# Side-chain swaps in a nanobody against a TetR family regulator

The target is a bacterial transcriptional regulator of the TetR family.

Target sequence: MMIRQMDQEHAKARRKPRSDSVRNRERLLEAATAVFRLGGAHTSLEAVAREAGVGIGTLYRHFPTREALFDAVYRHEVDLLADLARELSTDADPVAALKAWLQANVRLVATKKGMIEGLQLAVVGSSELKAYSYERMVEAIGLLLDRAASAGTIRDDVSPDELLRTLLGIFYSHGPADWQPTALRMVDVFVDGLRKR

Starting nanobody, numbered sequentially rather than by an antibody scheme: QVQLVESGGGLVQPGGSLRLSCAASGFTFKFRDMTWVRQAPGKGPEWIATISYDGSTEYDDSTKGRFTISRDNAKNTLYLQMTSLKPEDTALYYCAKVVPFLNLEFLLRSPYRGPGTQVTVSS

Predicted complex (target, then binder):
């Protein structure tokens, strides 16, 4: 991925506009996450700009289409989950770390559902976005799963791909209302099922 | 950042053999299904073979019996043993991670494959 990094431009006399633009993009991604994760009738591009403290024109400059915003927010959330997996990989209890990470996926799913609704998306995510997510999620699961299996606390015959597919099944098998407590409970049951007898 | 590097290509006579290698880094190789894909000049990409994380294999009919895919998880290396080579096998050979959401054309445009190694079968 090539980004238009302005490393050379930070040496220029006019830093404020460049620094503001980078900060604005970060604020917009955080704002979008906050707005769409909660969902509801007030999820919109205007709500995101307001939450970020920027004008709607600034939002459109960074994200020219709603698909571009979806792509960027989703990648951001996936990156946060990958970071969390590395943080949890040092926990003294590998099974608890795996469970905590799997349950943290509720936030990504909530944000995704909010974006689909609030942006009125008919086609969800490009093949490239899905591939990016798969790569990061399989590596994250592999880190935590392999650690727990190596410690002898869970079975060693479940691949990261199989676990990811099961996780998706858990999160997408619920009705529209109050899905989060059920999904979290099903993750707890599933992880208990991985424990070595 | 380069995660896959192929080697072992070259010029070989018809009926000859080559062993291609693919060195993996920057990801957990042992948990990934891996594949070989080739592309001849002016042609679309062709799938050759896939090896799953558990070692099970699948082959395209055109290379079955002549080509063998294998992996060494301790060395983070994927292999393709090619025998009974024909001029039609002349192509750029790519090692790649299997990504369920990408067709072969998109896979070859993605960061999930190596730069390729050239195999030329000619008298």
């Amino acid at each position: 991925m090539m980004i238009r990094q302005m490393d050379q431009e930070h040496a220029k006399a006019r830093r404020k506009p460049r620094s503001d633009s980078v900060r604005n993009r970060e604020r917009l991604l955080e704002a979008a996450t906050a707005v769409f994760r909660l969902g509801g009738a007030h999820t919109s591009l205007e709500a995101v700009a307001r939450e970020a403290g920027v004008g709607i024109g600034t939002l459109y400059r960074h994200f020219p289409t709603r698909e571009a915003l979806f792509d960027a927010v989703y990648r951001h959330e996936v990156d946060l989950l990958a970071d969390l997996a590395r943080e949890l990989s040092t926990d003294a209890d590998p099974v608890a770390a795996l469970k905590a990470w799997l349950q943290a996926n509720v936030r990504l799913v909530a944000t995704k559902k909010g974006m689909i609704e609030g942006l009125q998306l008919a086609v969800v995510g490009s093949s490239e976005l899905k591939a990016y997510s798969y790569e990061r999620m399989v590596e994250a699961i592999g880190l935590l799963l392999d650690r727990a299996a190596s410690a002898g606390t869970i079975r060693d015959d479940v691949s990261p791909d199989e676990l990811l597919r099961t996780l998706l099944g858990i999160f997408y098998s619920h009705g529209p209302a109050d899905w989060q407590p059920t999904a979290l409970r099903m993750v707890d049951v599933f992880v208990d099922g991985l424990r070595k007898r | 950042q380069v995660q896959l590097v192929e080697s072992g290509g070259g010029l070989v006579q018809p009926g000859g053999s080559l062993r291609l290698s693919c060195a993996a880094s920057g990801f957990t190789f042992k948990f990934r299904d891996m594949t070989w894909v080739r592309q001849a000049p002016g042609k679309g990409p062709e799938w050759i073979a896939t090896i799953s994380y558990d070692g099970s294999t699948e082959y395209d009919d055109s290379t079955k019996g002549r080509f063998t895919i294998s992996r060494d998880n301790a060395k983070n290396t994927l292999y393709l043993q090619m025998t009974s080579l024909k001029p039609e096998d002349t192509a750029l050979y790519y090692c790649a991670k299997v990504v369920p959401f990408l067709n072969l054309e998109f896979l070859l445009r993605s960061p999930y494959r190596g730069p390729g190694t050239q195999v030329t079968v000619s008298s």

Every structure and binding outcome here is computed, and none is measured.

## 1. Binder position 100

Introduce leucine in place of Pro100 and the prediction is a steep decline in binding. The CDR3 proline rests against target Tyr134, whereas the leucine variant cannot be placed reliably on the target. Proline's compact ring and restricted backbone may both matter here.

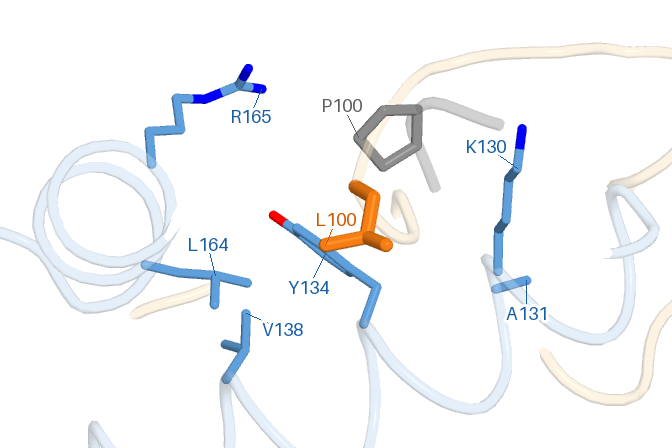
Leucine (orange) in place of Pro100 (gray), overlaid on the earlier pose, with target residues including Tyr134 and Val138 in blue. Dashes in these pictures mark polar contacts in a single prediction; only those that persist from model to model count as bonds in the text.

## 2. Binder positions 28, 32 and 53

The predicted effect of asparagine in place of Thr28, tyrosine in place of Arg32 and isoleucine in place of Tyr53, judged against the starting design, is reduced binding. In CDR1, Thr28 hydrogen-bonds to target Glu139 and Arg32 forms a salt bridge with target Glu135. In CDR2, Tyr53 lies against target Ser159. The variant has no dependable pose. Losing the charge pair is a plausible cause, but the swaps cannot be separated.

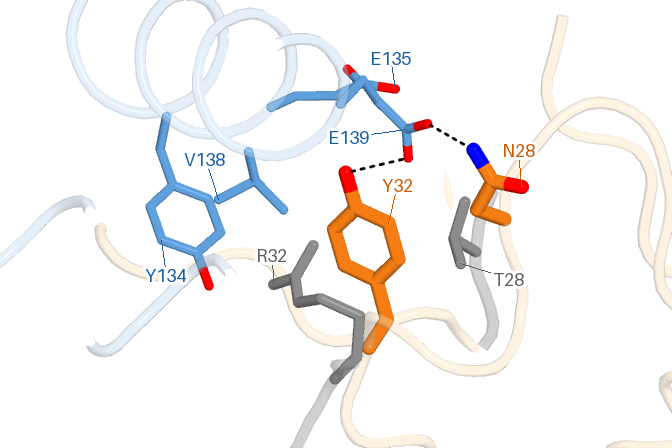
Tyrosine in place of Arg32 and asparagine in place of Thr28, with target Glu135, Val138 and Glu139.

## 3. Binder position 31

Isoleucine in place of Phe31 is predicted to strongly disfavor complex formation. The CDR1 ring covers target Gly142 and Asp146, and without it the model finds no convincing arrangement. Glycine leaves a shallow patch on a helix, which probably suits a flat ring better than a shorter, branched side chain.

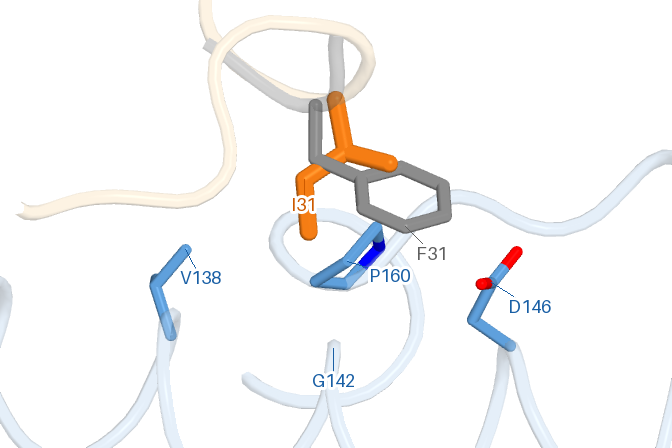
Isoleucine in place of Phe31, overlaid on the earlier pose, with target Gly142, Asp146 and Pro160.

## 4. Binder positions 28, 53 and 101

Against the target, isoleucine in place of Thr28, histidine in place of Tyr53 and tyrosine in place of Phe101 make for a far better predicted binder. Position 28 trades its hydrogen bonds to target Glu139 for packing against target Gly142. His53 still meets target Ser159, and Tyr101 in CDR3 still meets target Lys130 and Tyr134. The new nonpolar contact may explain the gain, though no swap is tested alone. All three carry forward in the best design so far.

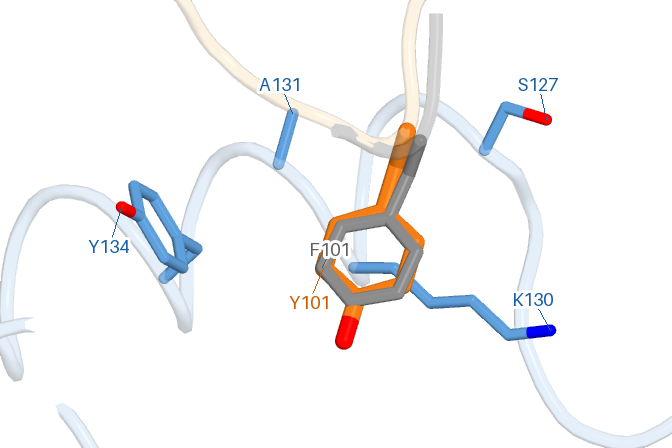
Tyrosine in place of Phe101, with target Ser127, Lys130, Ala131 and Tyr134.

## 5. Binder positions 27, 100 and 106

The variant with leucine in place of Phe27, asparagine in place of Pro100 and isoleucine in place of Phe106 is expected to be far less able to bind. Phe27 only grazes target Glu139, and Phe106 likewise target Glu128, while Pro100 sits against target Tyr134. No trustworthy pose emerges. Variant 1 makes the loss of proline a suspect, without clearing the other swaps.

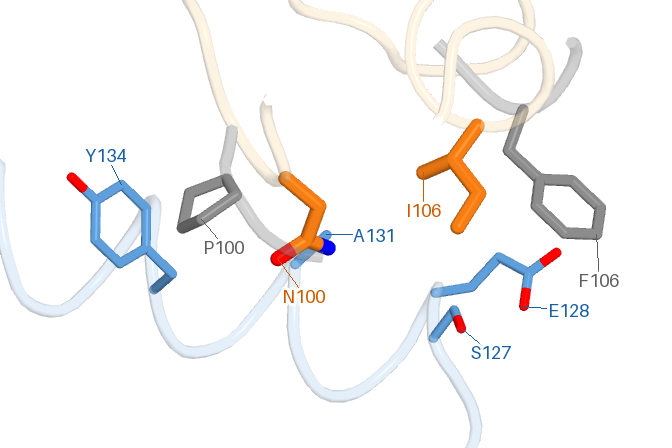
Asparagine in place of Pro100 and isoleucine in place of Phe106, overlaid on the earlier pose, with target Glu128 and Tyr134.

## 6. Binder position 30

With arginine in place of Lys30, the predicted strength of binding stays about the same. Either positive side chain reaches from CDR1 to pair with target Asp146, so charge seems more important than shape. Elsewhere, Ile28 gains contact with target Asp146, and Tyr101 adds a backbone hydrogen bond to target Ser127 while losing its packing against target Tyr134. Lysine stays.

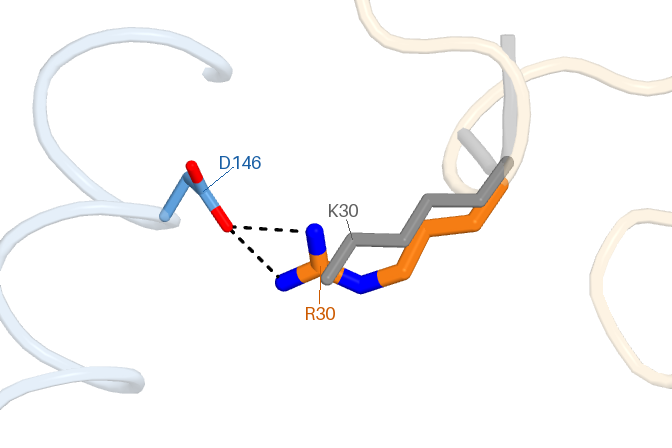
Arginine in place of Lys30, with target Asp146.

## 7. Binder positions 53 and 101

Introduce tryptophan in place of His53 and phenylalanine in place of Tyr101, and what you get is a predicted improvement in binding. Histidine reaches only target Ser159, while the larger indole spans the target loop at Asp157, Val158 and Ser159. The restored Phe101 keeps target Lys130 and Tyr134, and Ile28 gains packing and a backbone hydrogen bond with target Glu139. Broader loop coverage is a reasonable explanation, though neither swap is isolated. Both carry forward.

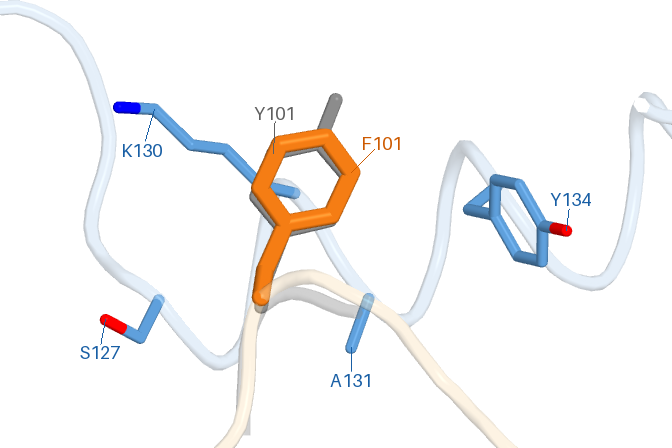
Phenylalanine in place of Tyr101, with target Ser127, Lys130, Ala131 and Tyr134.

## 8. Binder position 106

The computed effect of glutamate in place of Phe106, judged against the best design so far, is improved binding. The CDR3 phenylalanine barely reaches target Glu128, whereas glutamate hydrogen-bonds to target Ser127. That bond apparently outweighs the cost of bringing a negative charge close to target Glu128. The swap is kept.

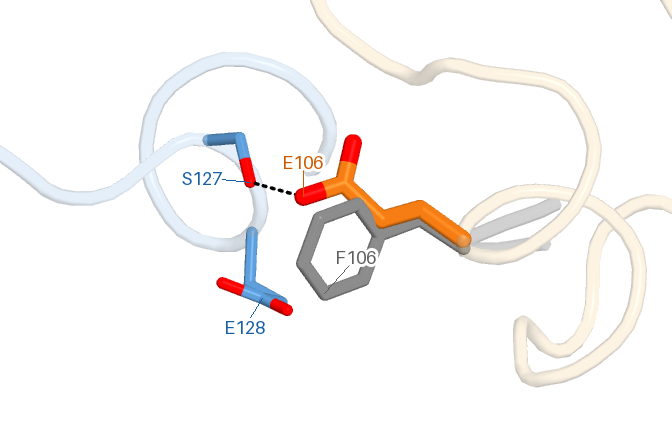
Glutamate in place of Phe106, with target Ser127 and Glu128.

## 9. Binder position 27

Serine in place of Phe27 is predicted to disfavor complex formation. A marginal contact with target Glu139 disappears, while binder Lys97 and Val99 gain packing against target Glu135. These contacts do not explain the decline. The ring may support the shape of CDR1, and it stays.

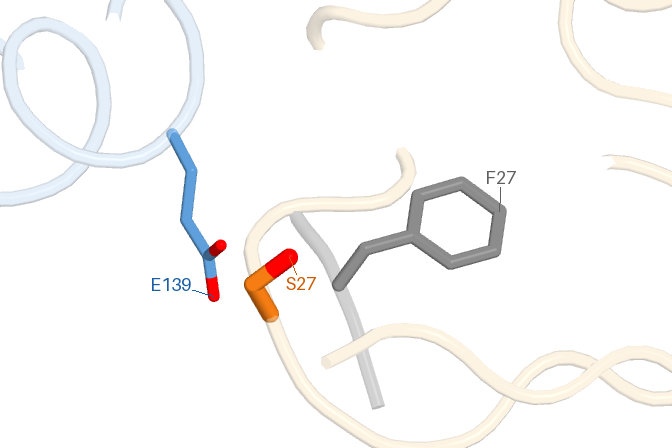
Serine in place of Phe27, with target Glu139.

## 10. Binder positions 30, 32 and 106

Arginine in place of Lys30, phenylalanine in place of Arg32 and serine in place of Glu106 make for a far worse binder in the model. Arg30 preserves the salt bridge to target Asp146. Phe32 still touches target Val138 but cannot pair with target Glu135, and Ser106 gives up the hydrogen bond to target Ser127. Since Arg30 is neutral in variant 6, the two lost polar contacts are the likelier cause.

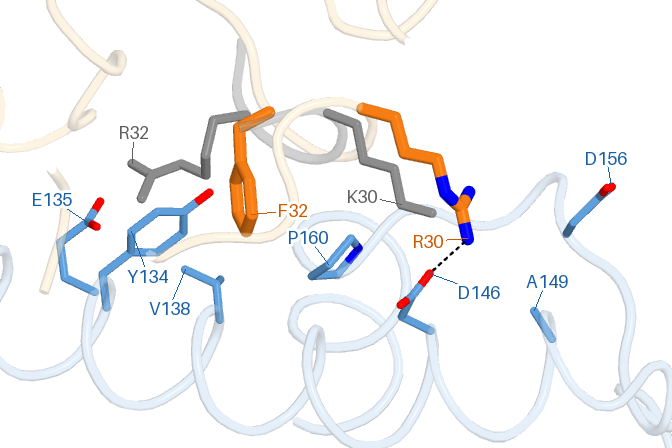
Phenylalanine in place of Arg32 and arginine in place of Lys30, with target Glu135, Val138 and Asp146.

## 11. Binder position 32

Isoleucine in place of Arg32 is expected to leave the nanobody much less able to bind. The salt bridge to target Glu135 vanishes, and packing against target Val138 dwindles to a faint touch. This single swap suggests that arginine supplies both the charge and the reach this helix needs, in keeping with variants 2 and 10.

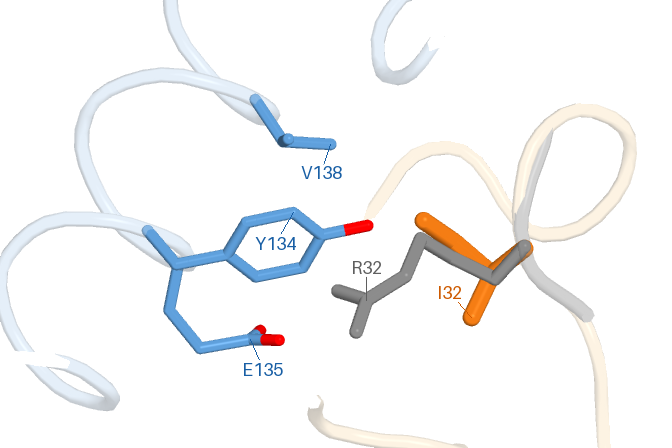
Isoleucine in place of Arg32, with target Tyr134, Glu135 and Val138.

## 12. Binder positions 101 and 112

For the variant with glutamine in place of Phe101 and lysine in place of Tyr112, modelled binding strength shrinks sharply. Both CDR3 positions keep their partners: target Lys130 and Tyr134 for position 101, and target Glu135 for position 112. Binder Phe31 even adds target Leu145. The contacts alone do not account for the drop, but flexible polar chains may pack less effectively than aromatic rings.

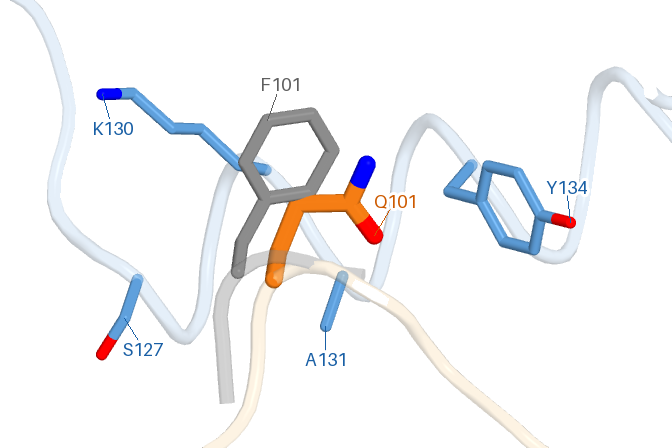
Glutamine in place of Phe101, with target Ser127, Lys130, Ala131 and Tyr134.

## 13. Binder positions 30, 100 and 104

Introduce arginine in place of Lys30, glutamate in place of Pro100 and isoleucine in place of Leu104, and predicted binding declines steeply. Arg30 keeps its bridge to target Asp146, and neither side chain at 104 makes a lasting target contact. Glu100 still meets target Tyr134 and pairs with target Arg165, but also lies near the negative target Asp161. Binder Leu102 loses target Ser127, while binder Phe31 and Val99 gain target Leu145 and Glu135, respectively. Repulsion or a looser CDR3 may outweigh the new salt bridge.

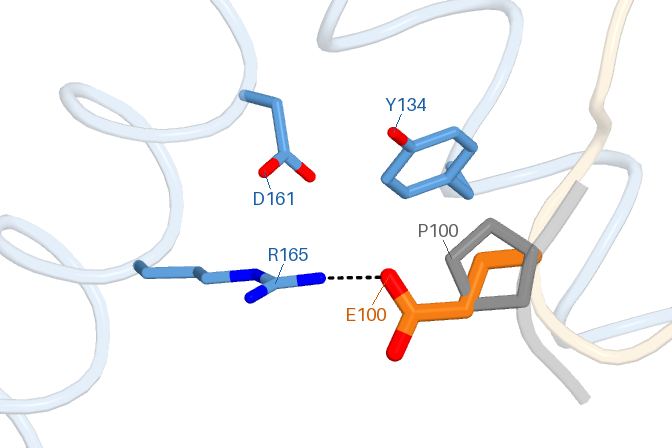
Glutamate in place of Pro100, with target Tyr134, Asp161 and Arg165.

## 14. Binder position 100

The predicted effect of tyrosine in place of Pro100, compared with the best design so far, is a large reduction in binding. Proline's fit against target Tyr134 gives way to an uncertain pose. An aromatic ring could in principle stack there, but it adds bulk and probably leaves the backbone too free.

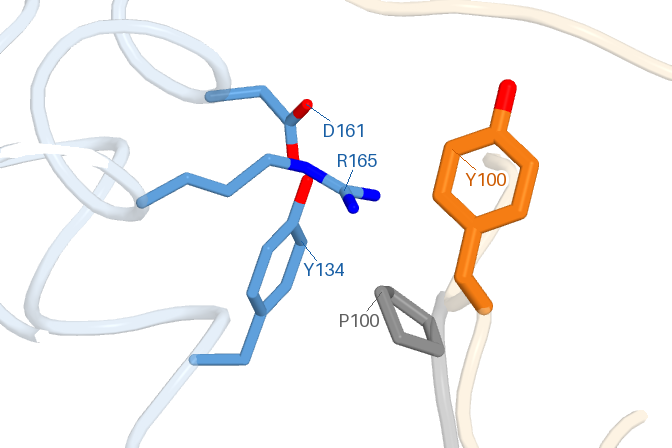
Tyrosine in place of Pro100, overlaid on the earlier pose, with target Tyr134, Asp161 and Arg165.

## 15. Binder positions 53, 100 and 102

Asparagine in place of Trp53, with methionine in place of both Pro100 and Leu102, is predicted to heavily disfavor complex formation. Asn53 loses target Asp157 and Val158 and only brushes target Ser159. Met100 retains target Tyr134, Met102 keeps target Ala131 but loses target Ser127, and binder Val99 gains target Glu135. Thinner loop coverage and the missing proline could each contribute.

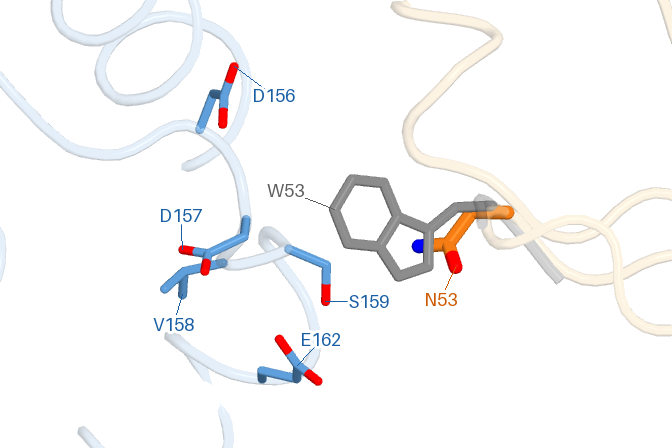
Asparagine in place of Trp53, with target Asp157, Val158 and Ser159.

## 16. Binder position 100

Against the target, phenylalanine in place of Pro100 makes for a far worse predicted binder. Where proline nestles against target Tyr134, phenylalanine yields no reliable complex. Tyrosine's hydroxyl is therefore unlikely to be the problem in variant 14. Lost backbone restraint would fit every replacement tried here.

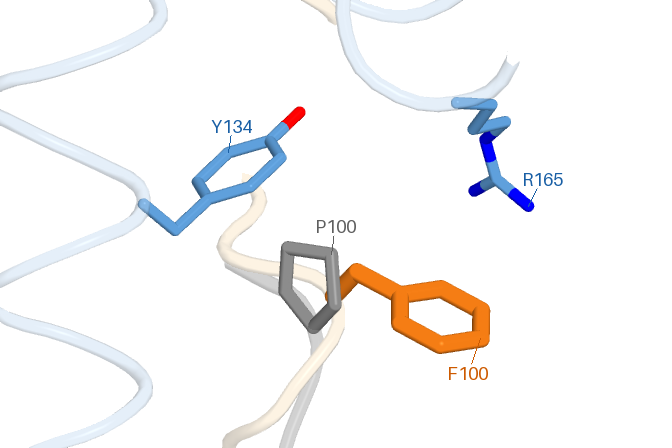
Phenylalanine in place of Pro100, overlaid on the earlier pose, with target Tyr134 and Arg165.

## What the predictions favor

The best design overall is variant 8, predicted to bind far better than the start. It carries isoleucine in place of Thr28, tryptophan in place of Tyr53 and glutamate in place of Phe106.

Final sequence: QVQLVESGGGLVQPGGSLRLSCAASGFIFKFRDMTWVRQAPGKGPEWIATISWDGSTEYDDSTKGRFTISRDNAKNTLYLQMTSLKPEDTALYYCAKVVPFLNLEELLRSPYRGPGTQVTVSS

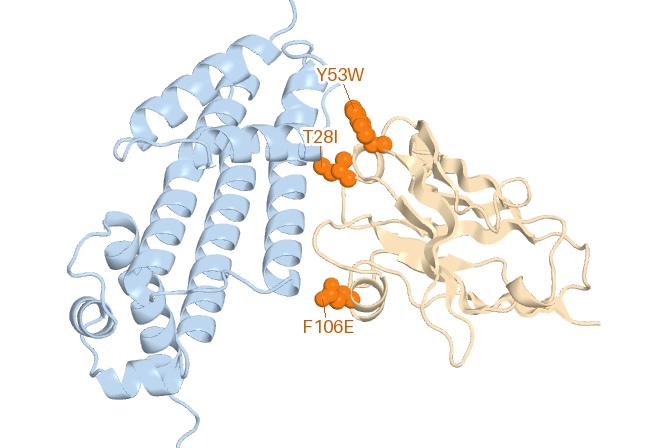
The final complex, with the target pale blue, the binder pale orange and side chains that differ from the start as orange spheres.

Along the target's acidic helical face, the predictions favor positive charges in CDR1: Arg32 for target Glu135, and lysine or arginine at 30 for target Asp146. Beside these, nonpolar Ile28 and aromatic Phe31 cover target Gly142. A broad ring at binder position 53 appears to suit the target loop from Asp157 to Ser159.

In CDR3, they favor Pro100 and an aromatic residue at 101 against target Tyr134, with Glu106 hydrogen-bonding to target Ser127. Binder Val99 and Leu102 cover target Ala131, and Lys97 and Tyr112 meet target Glu135, though none of these four is tested alone.

The swaps to avoid most clearly are those that remove the binder's Pro100, Phe31 or Arg32. Shrinking Phe27 to serine also lowers predicted binding, even though that ring scarcely reaches the target.